# Mutating a minibinder against a Capnocytophaga virulence protein

The target is a virulence protein from Capnocytophaga, or possibly one domain of it.

Target sequence: MFAVSFDFSISDLKEYYGDPYHKAYFDMRNIMVKYGFVWIQGSTYVTRNEDMSVLFDLFKELSQTEWVSKSIRDIRAFEMKNWSNFTRQVRNE

Starting binder, the first template: SRIKRIEKNIKYYKKELKEAMKGLSKEEKKEVKKEAEGAEENKNEYLQKGAMWFVLGDRAGMSDKEKATTALAAVFFLEEQLKEVLSQ

A model of the two together, with the target as the first chain:
Amino acid sequence: MFAVSFDFSISDLKEYYGDPYHKAYFDMRNIMVKYGFVWIQGSTYVTRNEDMSVLFDLFKELSQTEWVSKSIRDIRAFEMKNWSNFTRQVRNE
Amino acid sequence: SRIKRIEKNIKYYKKELKEAMKGLSKEEKKEVKKEAEGAEENKNEYLQKGAMWFVLGDRAGMSDKEKATTALAAVFFLEEQLKEVLSQ
């Protein structure tokens, strides 16, 4: 499965996306969902789609979306086998 | 179709590869090909470089050699995917 994790500059979001800048995270989620990604934590999304061309199509759309390309500070992509949510265990719940 | 989408992406990254190769010496081009042949064993490194370059552009701080290697690795990944799809 593929994962994508990104980080926005809030000052750049305020300038290039505008206010309320928090809405940018929902607009970004809509883009990610279009390519079959699901949210797991923070700004990290995963897909079980094994079609790597979907990942490169995502990159192309993000680069062509001006407020994204101007406001993103860092973006990482990687292939992983699995993930798990250990929040309950770590909290002793 | 899935095949046509993969072929379109291969064409796109071959264009990026050609542009990145323009300023490289013959020795640098050999190094690019050798490094990219190891891309499957280092898939996550090249996926991260691809995300950084294709989204951040010049802000990624990548040399022409790194750009060429990253583009060639993307072509290899997509060509392998195309082979898998065609064999189904």

All structures and effects described here come from a prediction model, and real binding may differ.

## Y13R

In the binder's first helix, Y13 packs against target F56. What does arginine do here?

Result: The candidate scores below the template, with no reliable placement on the target. A flexible, charged side chain probably suits F56 less well than a ring.

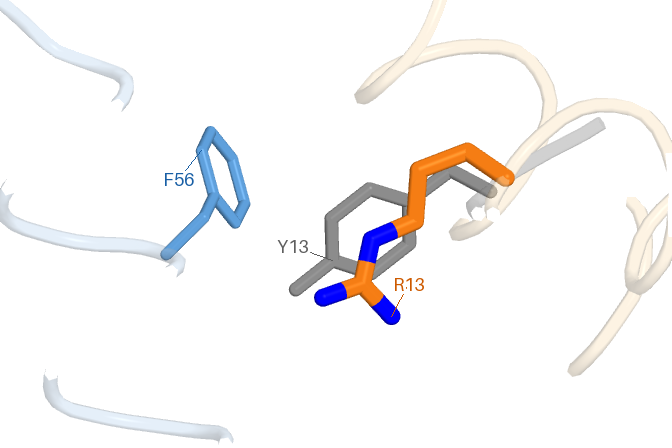
Y13R near target F56, overlaid on the template's pose, with old side chains gray, new ones orange and target residues blue. Dashes in these pictures mark polar contacts in a single prediction; the text counts only contacts that most of the models share.

## N44Y/Q48S/L78S

In binder helix 3, N44 touches target F78 and hydrogen-bonds to E79's backbone, while Q48 pairs backbone to backbone with target A77. L78, in helix 5, packs on target S53 and F56. How does replacing all three fare?

Result: A weaker binder is expected, and its position is uncertain. Serine may give up useful packing at 78, but no mutation is isolated.

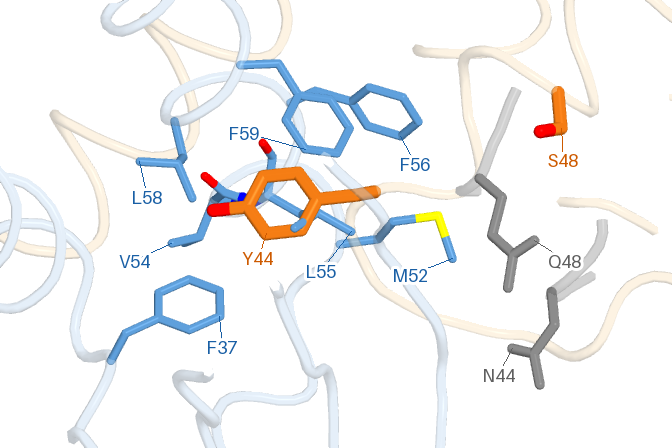
N44Y and Q48S on the template's pose, with target residues including M52, L55 and F56.

## L78K

Binder L78 lies against target S53 and F56. What follows from lysine?

Result: The mutation is expected to reduce affinity, and no dependable pose emerges. Like serine, lysine plausibly makes a poor neighbour for the nonpolar F56.

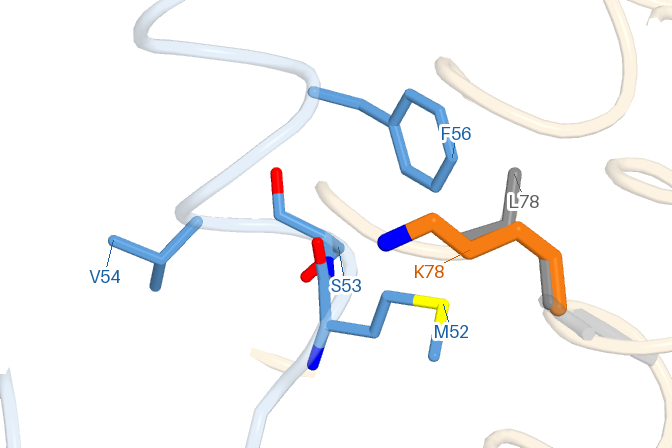
L78K on the template's pose, near target M52, S53 and F56.

## A51Y

Binder A51, in helix 3, contacts target F59 and I75. How does tyrosine compare?

Result: It scores below the template and cannot be placed with confidence. The ring may need more room than this site offers.

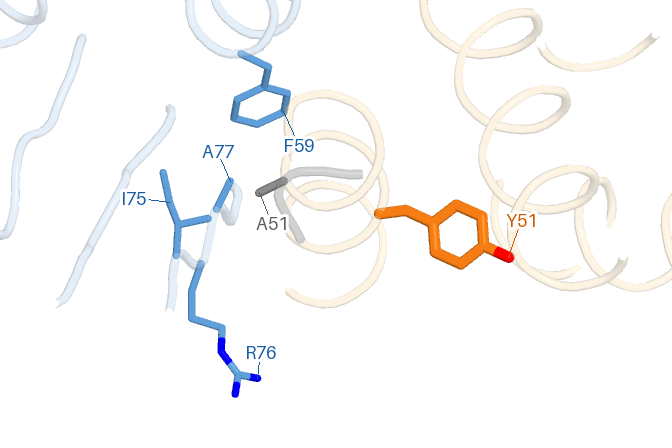
A51Y on the template's pose, near target F59, I75 and A77.

## Q48P

Binder Q48 shares a backbone hydrogen bond with target A77. What is proline's effect?

Result: Reduced affinity is expected, with the docking unresolved. Proline lacks a backbone NH and may distort helix 3.

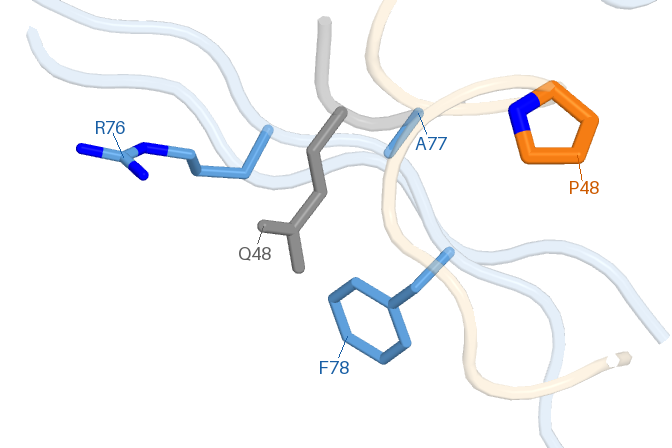
Q48P on the template's pose, beside target R76, A77 and F78.

## N9S

Binder N9, in helix 1, hydrogen-bonds to target D57. What changes with serine?

Result: The candidate is expected to be a much stronger binder and becomes the template. S9 keeps the bond, and binder L47 and F77 gain packing on target F56, though some other contacts lapse. The shorter side chain may let the helices settle more snugly.

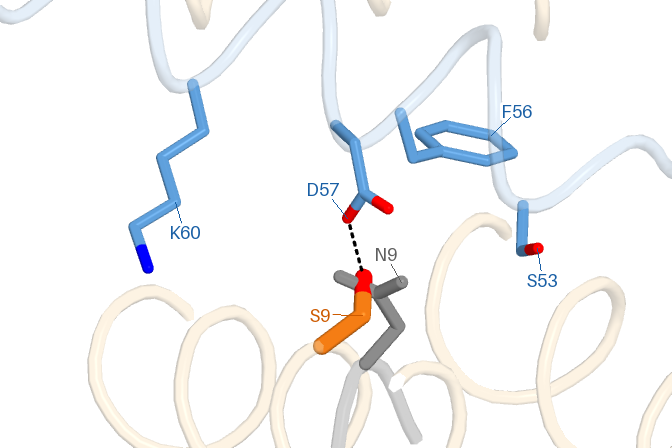
N9S with target S53, F56, D57 and K60.

## F54I

Binder F54, in helix 3, packs on target F56 and F59. How does isoleucine fare?

Result: It scores far below the template. I54 keeps F59 but loses F56, and binder R2 and R5 lose their salt bridges to target D51. These losses seem to outweigh new helix 1 contacts with target K60 and Q64.

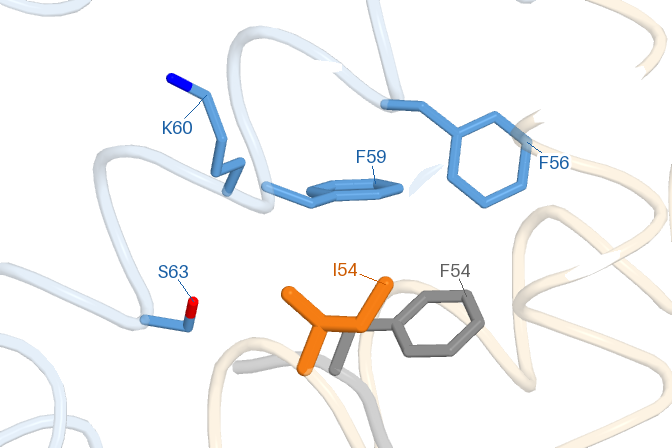
F54I with target F56, F59, K60 and S63.

## K34E/F54I/Q81K

Binder K34, in helix 2, has no steady target contact, and F54 touches target F56 and F59. Q81, in helix 5, packs on target D51 and hydrogen-bonds to M52's backbone. What do these mutations do together?

Result: They are expected to enhance affinity, and all three enter the template. The pose shifts, I54 reaches target F59, L62 and I75, and K81 forms a salt bridge with D51. That bridge may replace those again lost by binder R2 and R5. Since F54I alone scores poorly, context matters, but K34E and Q81K cannot be separated.

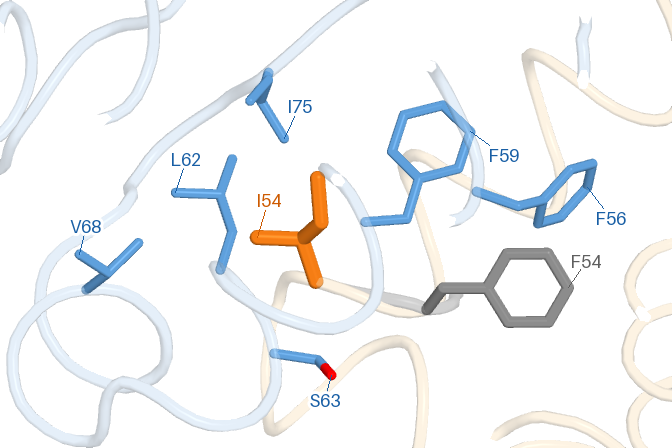
F54I with target residues including F59, L62 and I75.

## K8R/Y12E/A20L

In binder helix 1, K8 grazes target K60, and A20 has no steady contact. Y12 packs on target K60 and Q64 and hydrogen-bonds to S63. What is the combined effect?

Result: A much weaker binder is expected. In a shifted pose, R8 and E12 form salt bridges with target D57 and K60 respectively, but S9 loses its bond to D57. The charge pairs apparently fail to repay this and the missing ring.

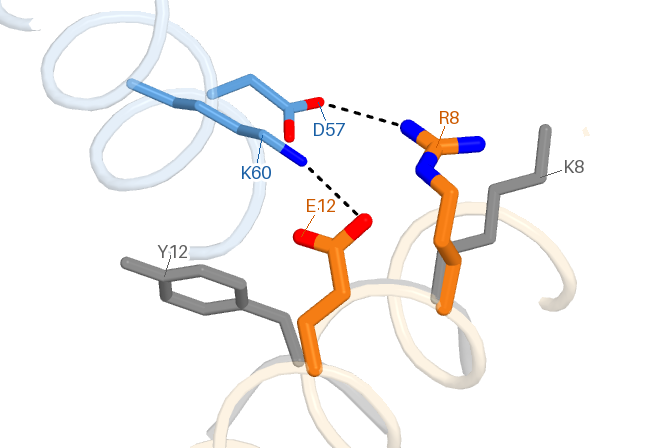
Y12E and K8R near target D57 and K60, with the old binder overlaid on the new pose.

## Y13L/E19K/Y46I

Binder Y13 now packs on target F56 and K60 and hydrogen-bonds to their backbones. E19 has no steady contact, and Y46, in helix 3, brushes target M52, F56 and F59. How does this candidate compare?

Result: It scores far below the template. The pose moves, L13 retains only F56, and binder R5 and S9 lose their bonds to target D57. Removing Y13's hydroxyl is a plausible cause, though not an isolated one.

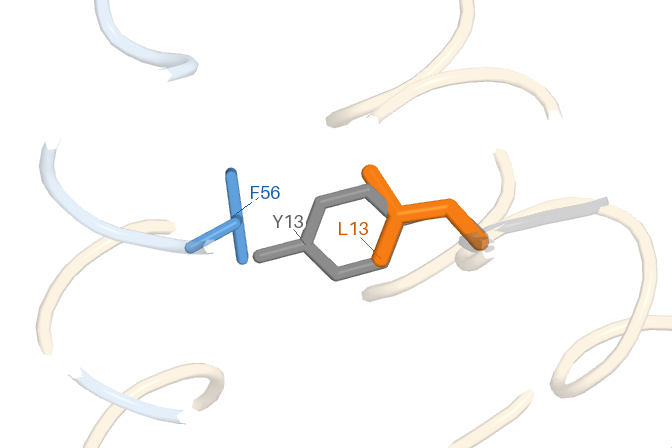
Y13L near target F56, with the old binder overlaid on the new pose.

## Y12F/Y13L/I54R

Binder Y12 and Y13 engage target F56, K60, S63 and Q64, while I54 sits against target F59, L62 and I75. What follows from changing all three?

Result: Affinity is expected to fall sharply, and the model finds no convincing arrangement. Losing both hydroxyls and putting charge in a nonpolar patch could each contribute.

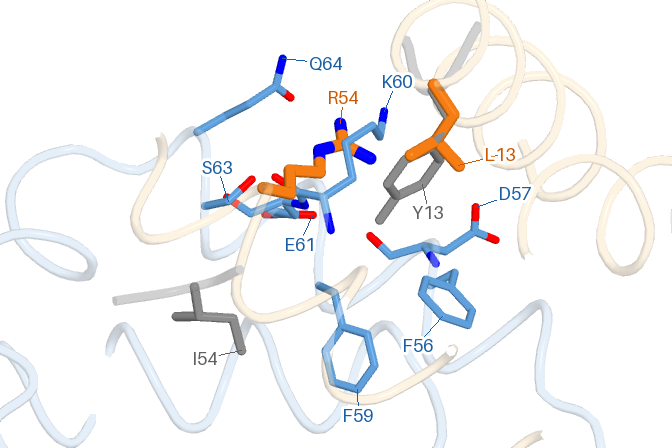
I54R and Y13L on the template's pose, near target F56, F59, K60 and S63.

## I6A/Y12F/L47Y

Binder I6 lightly contacts target D57, and Y12 meets target K60, S63 and Q64. L47, in helix 3, nestles among target F2, M52, L55, A77 and F78. How do these mutations fare?

Result: The candidate is expected to be a weaker binder. Y47 adds contacts, including a hydrogen bond to target A3's backbone, but leaves M52. F12 keeps only K60, and binder A51 and I54 lose target I75. Gains at one site may come at the expense of others.

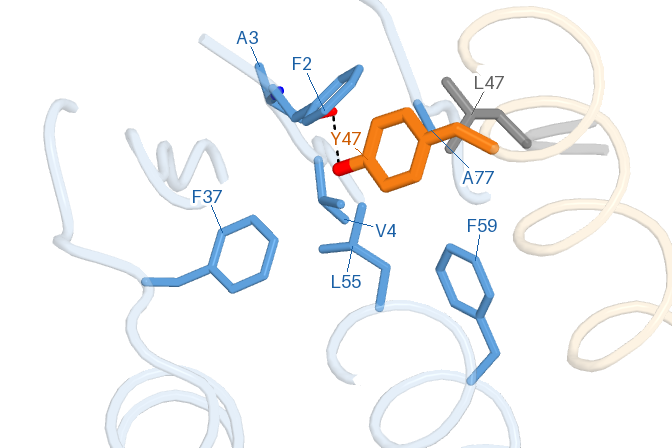
L47Y with target residues including F2, A3, V4 and L55.

## Y12Q/G50I/F77V

Binder Y12 contacts target K60, S63 and Q64, and G50, in helix 3, just reaches target F59. F77, in helix 5, covers target M52, S53 and F56. What happens with these replacements?

Result: The candidate scores far below the template, without a trustworthy pose. Lost aromatic packing or crowding at 50 could be responsible.

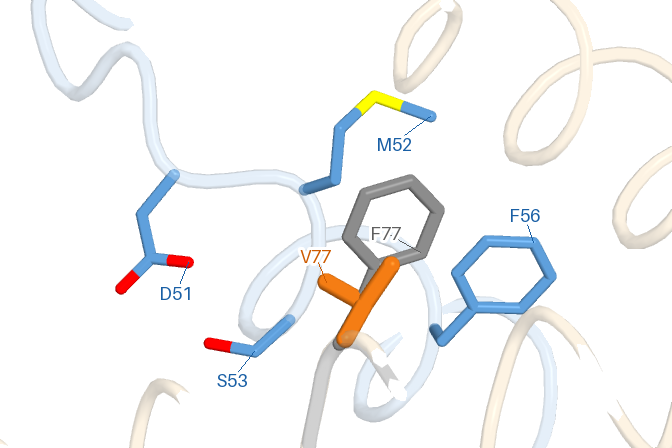
F77V on the template's pose, near target D51, M52, S53 and F56.

## K8Y/L47W/A51V

Binder K8 skims target K60, L47 occupies the patch around target M52 and L55, and A51 touches target I75. What do these side chains change?

Result: Much lower affinity is expected, and the binding mode is unclear. Enlarging both 47 and 51 may overcrowd the face of helix 3.

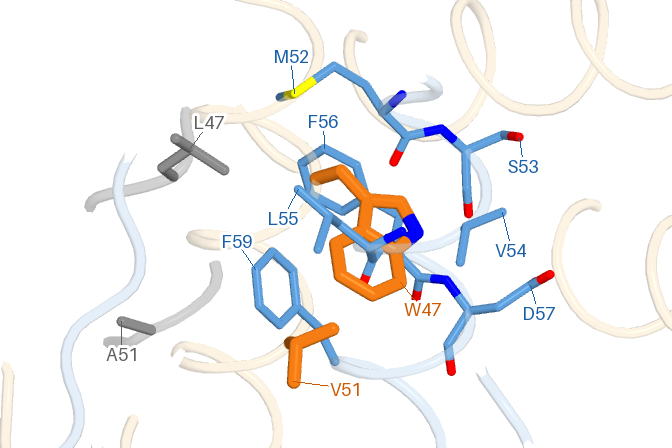
L47W and A51V on the template's pose, near target M52, L55, F56 and F59.

## Y12E

Binder Y12 packs on target K60 and Q64 and bonds to S63. What does glutamate do on its own?

Result: It scores far below the template, with no settled pose. This suggests that a charge complementary to K60 cannot replace tyrosine's ring and hydroxyl.

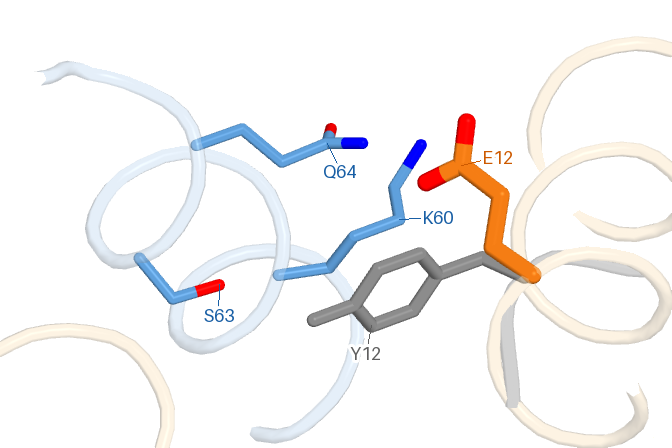
Y12E on the template's pose, near target K60, S63 and Q64.

## A51W

Binder A51 rests against target I75. How does tryptophan compare?

Result: A far weaker binder is expected, and its placement is uncertain. As with tyrosine, bulk is the likely problem.

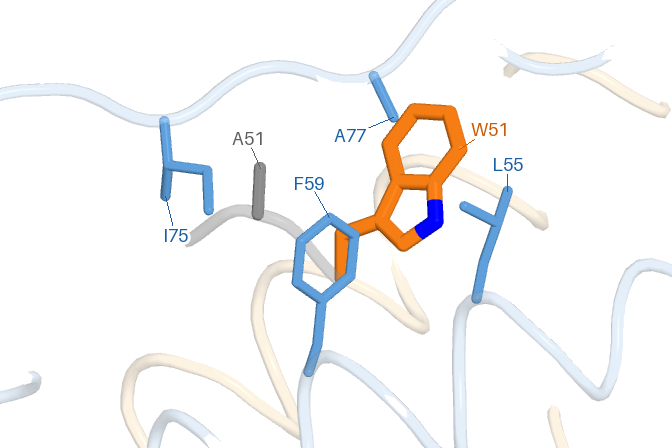
A51W with target L55, F59, I75 and A77.

## A51L

What if binder A51, still against target I75, becomes leucine?

Result: The mutation is expected to reduce affinity greatly. L51 touches target F59, I75 and A77, but binder L47 loses target F78, I54 loses I75, and L56 loses its backbone bond to S69. Leucine may wedge the surfaces apart.

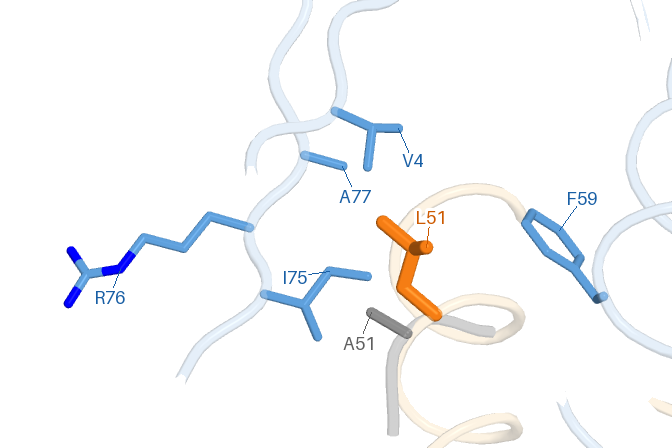
A51L with target residues including F59, I75 and A77.

## L47I

Binder L47 packs on target F2, M52, L55, A77 and F78. What is the effect of its isomer?

Result: The candidate scores below the template. I47 keeps the same partners, so local contacts do not explain the drop. Further away, binder L56 loses target S69 and K70, perhaps because the different branching nudges helix 3.

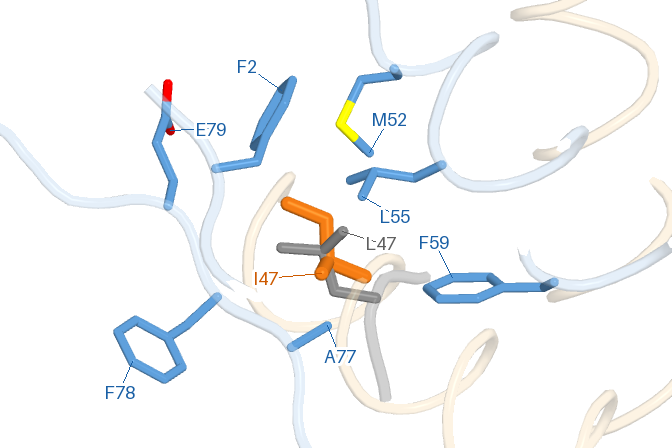
L47I with target residues including F2, M52, L55, A77 and F78.

## The best design and what the target wants

The best design carries N9S/K34E/F54I/Q81K. It has a confidently modelled interface and is expected to be a much stronger binder than the start.

Final sequence: SRIKRIEKSIKYYKKELKEAMKGLSKEEKKEVKEEAEGAEENKNEYLQKGAMWIVLGDRAGMSDKEKATTALAAVFFLEEKLKEVLSQ

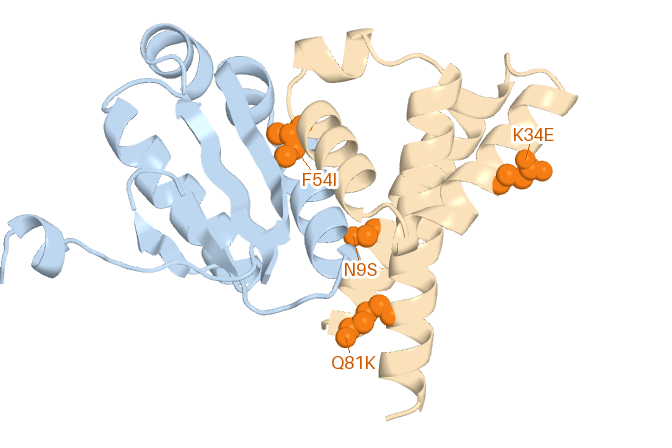
The final complex, with the target pale blue, the binder pale orange and mutated side chains as orange spheres.

The predictions favor closely fitted nonpolar side chains at the centre: leucine at binder 47 against target F2, M52 and L55, and alanine at 51 against target I75. Binder F77 covers target M52 and F56, with L78 alongside on S53. Isoleucine at 54 fits target F59, L62 and I75, but is favored only in the company of K34E/Q81K.

Around this core, the predictions favor a small hydrogen-bonding serine at binder 9 for target D57, and tyrosines at 12 and 13 to pack and hydrogen-bond along the target helix from F56 to Q64. Positive binder residues R5 and K81 pair with target D57 and D51 respectively.

They disfavor larger residues at binder 51, proline at 48, and charged replacements at 12, 13 or 78. Extra contacts at a mutated position are no assurance of higher predicted affinity when neighbouring contacts are lost.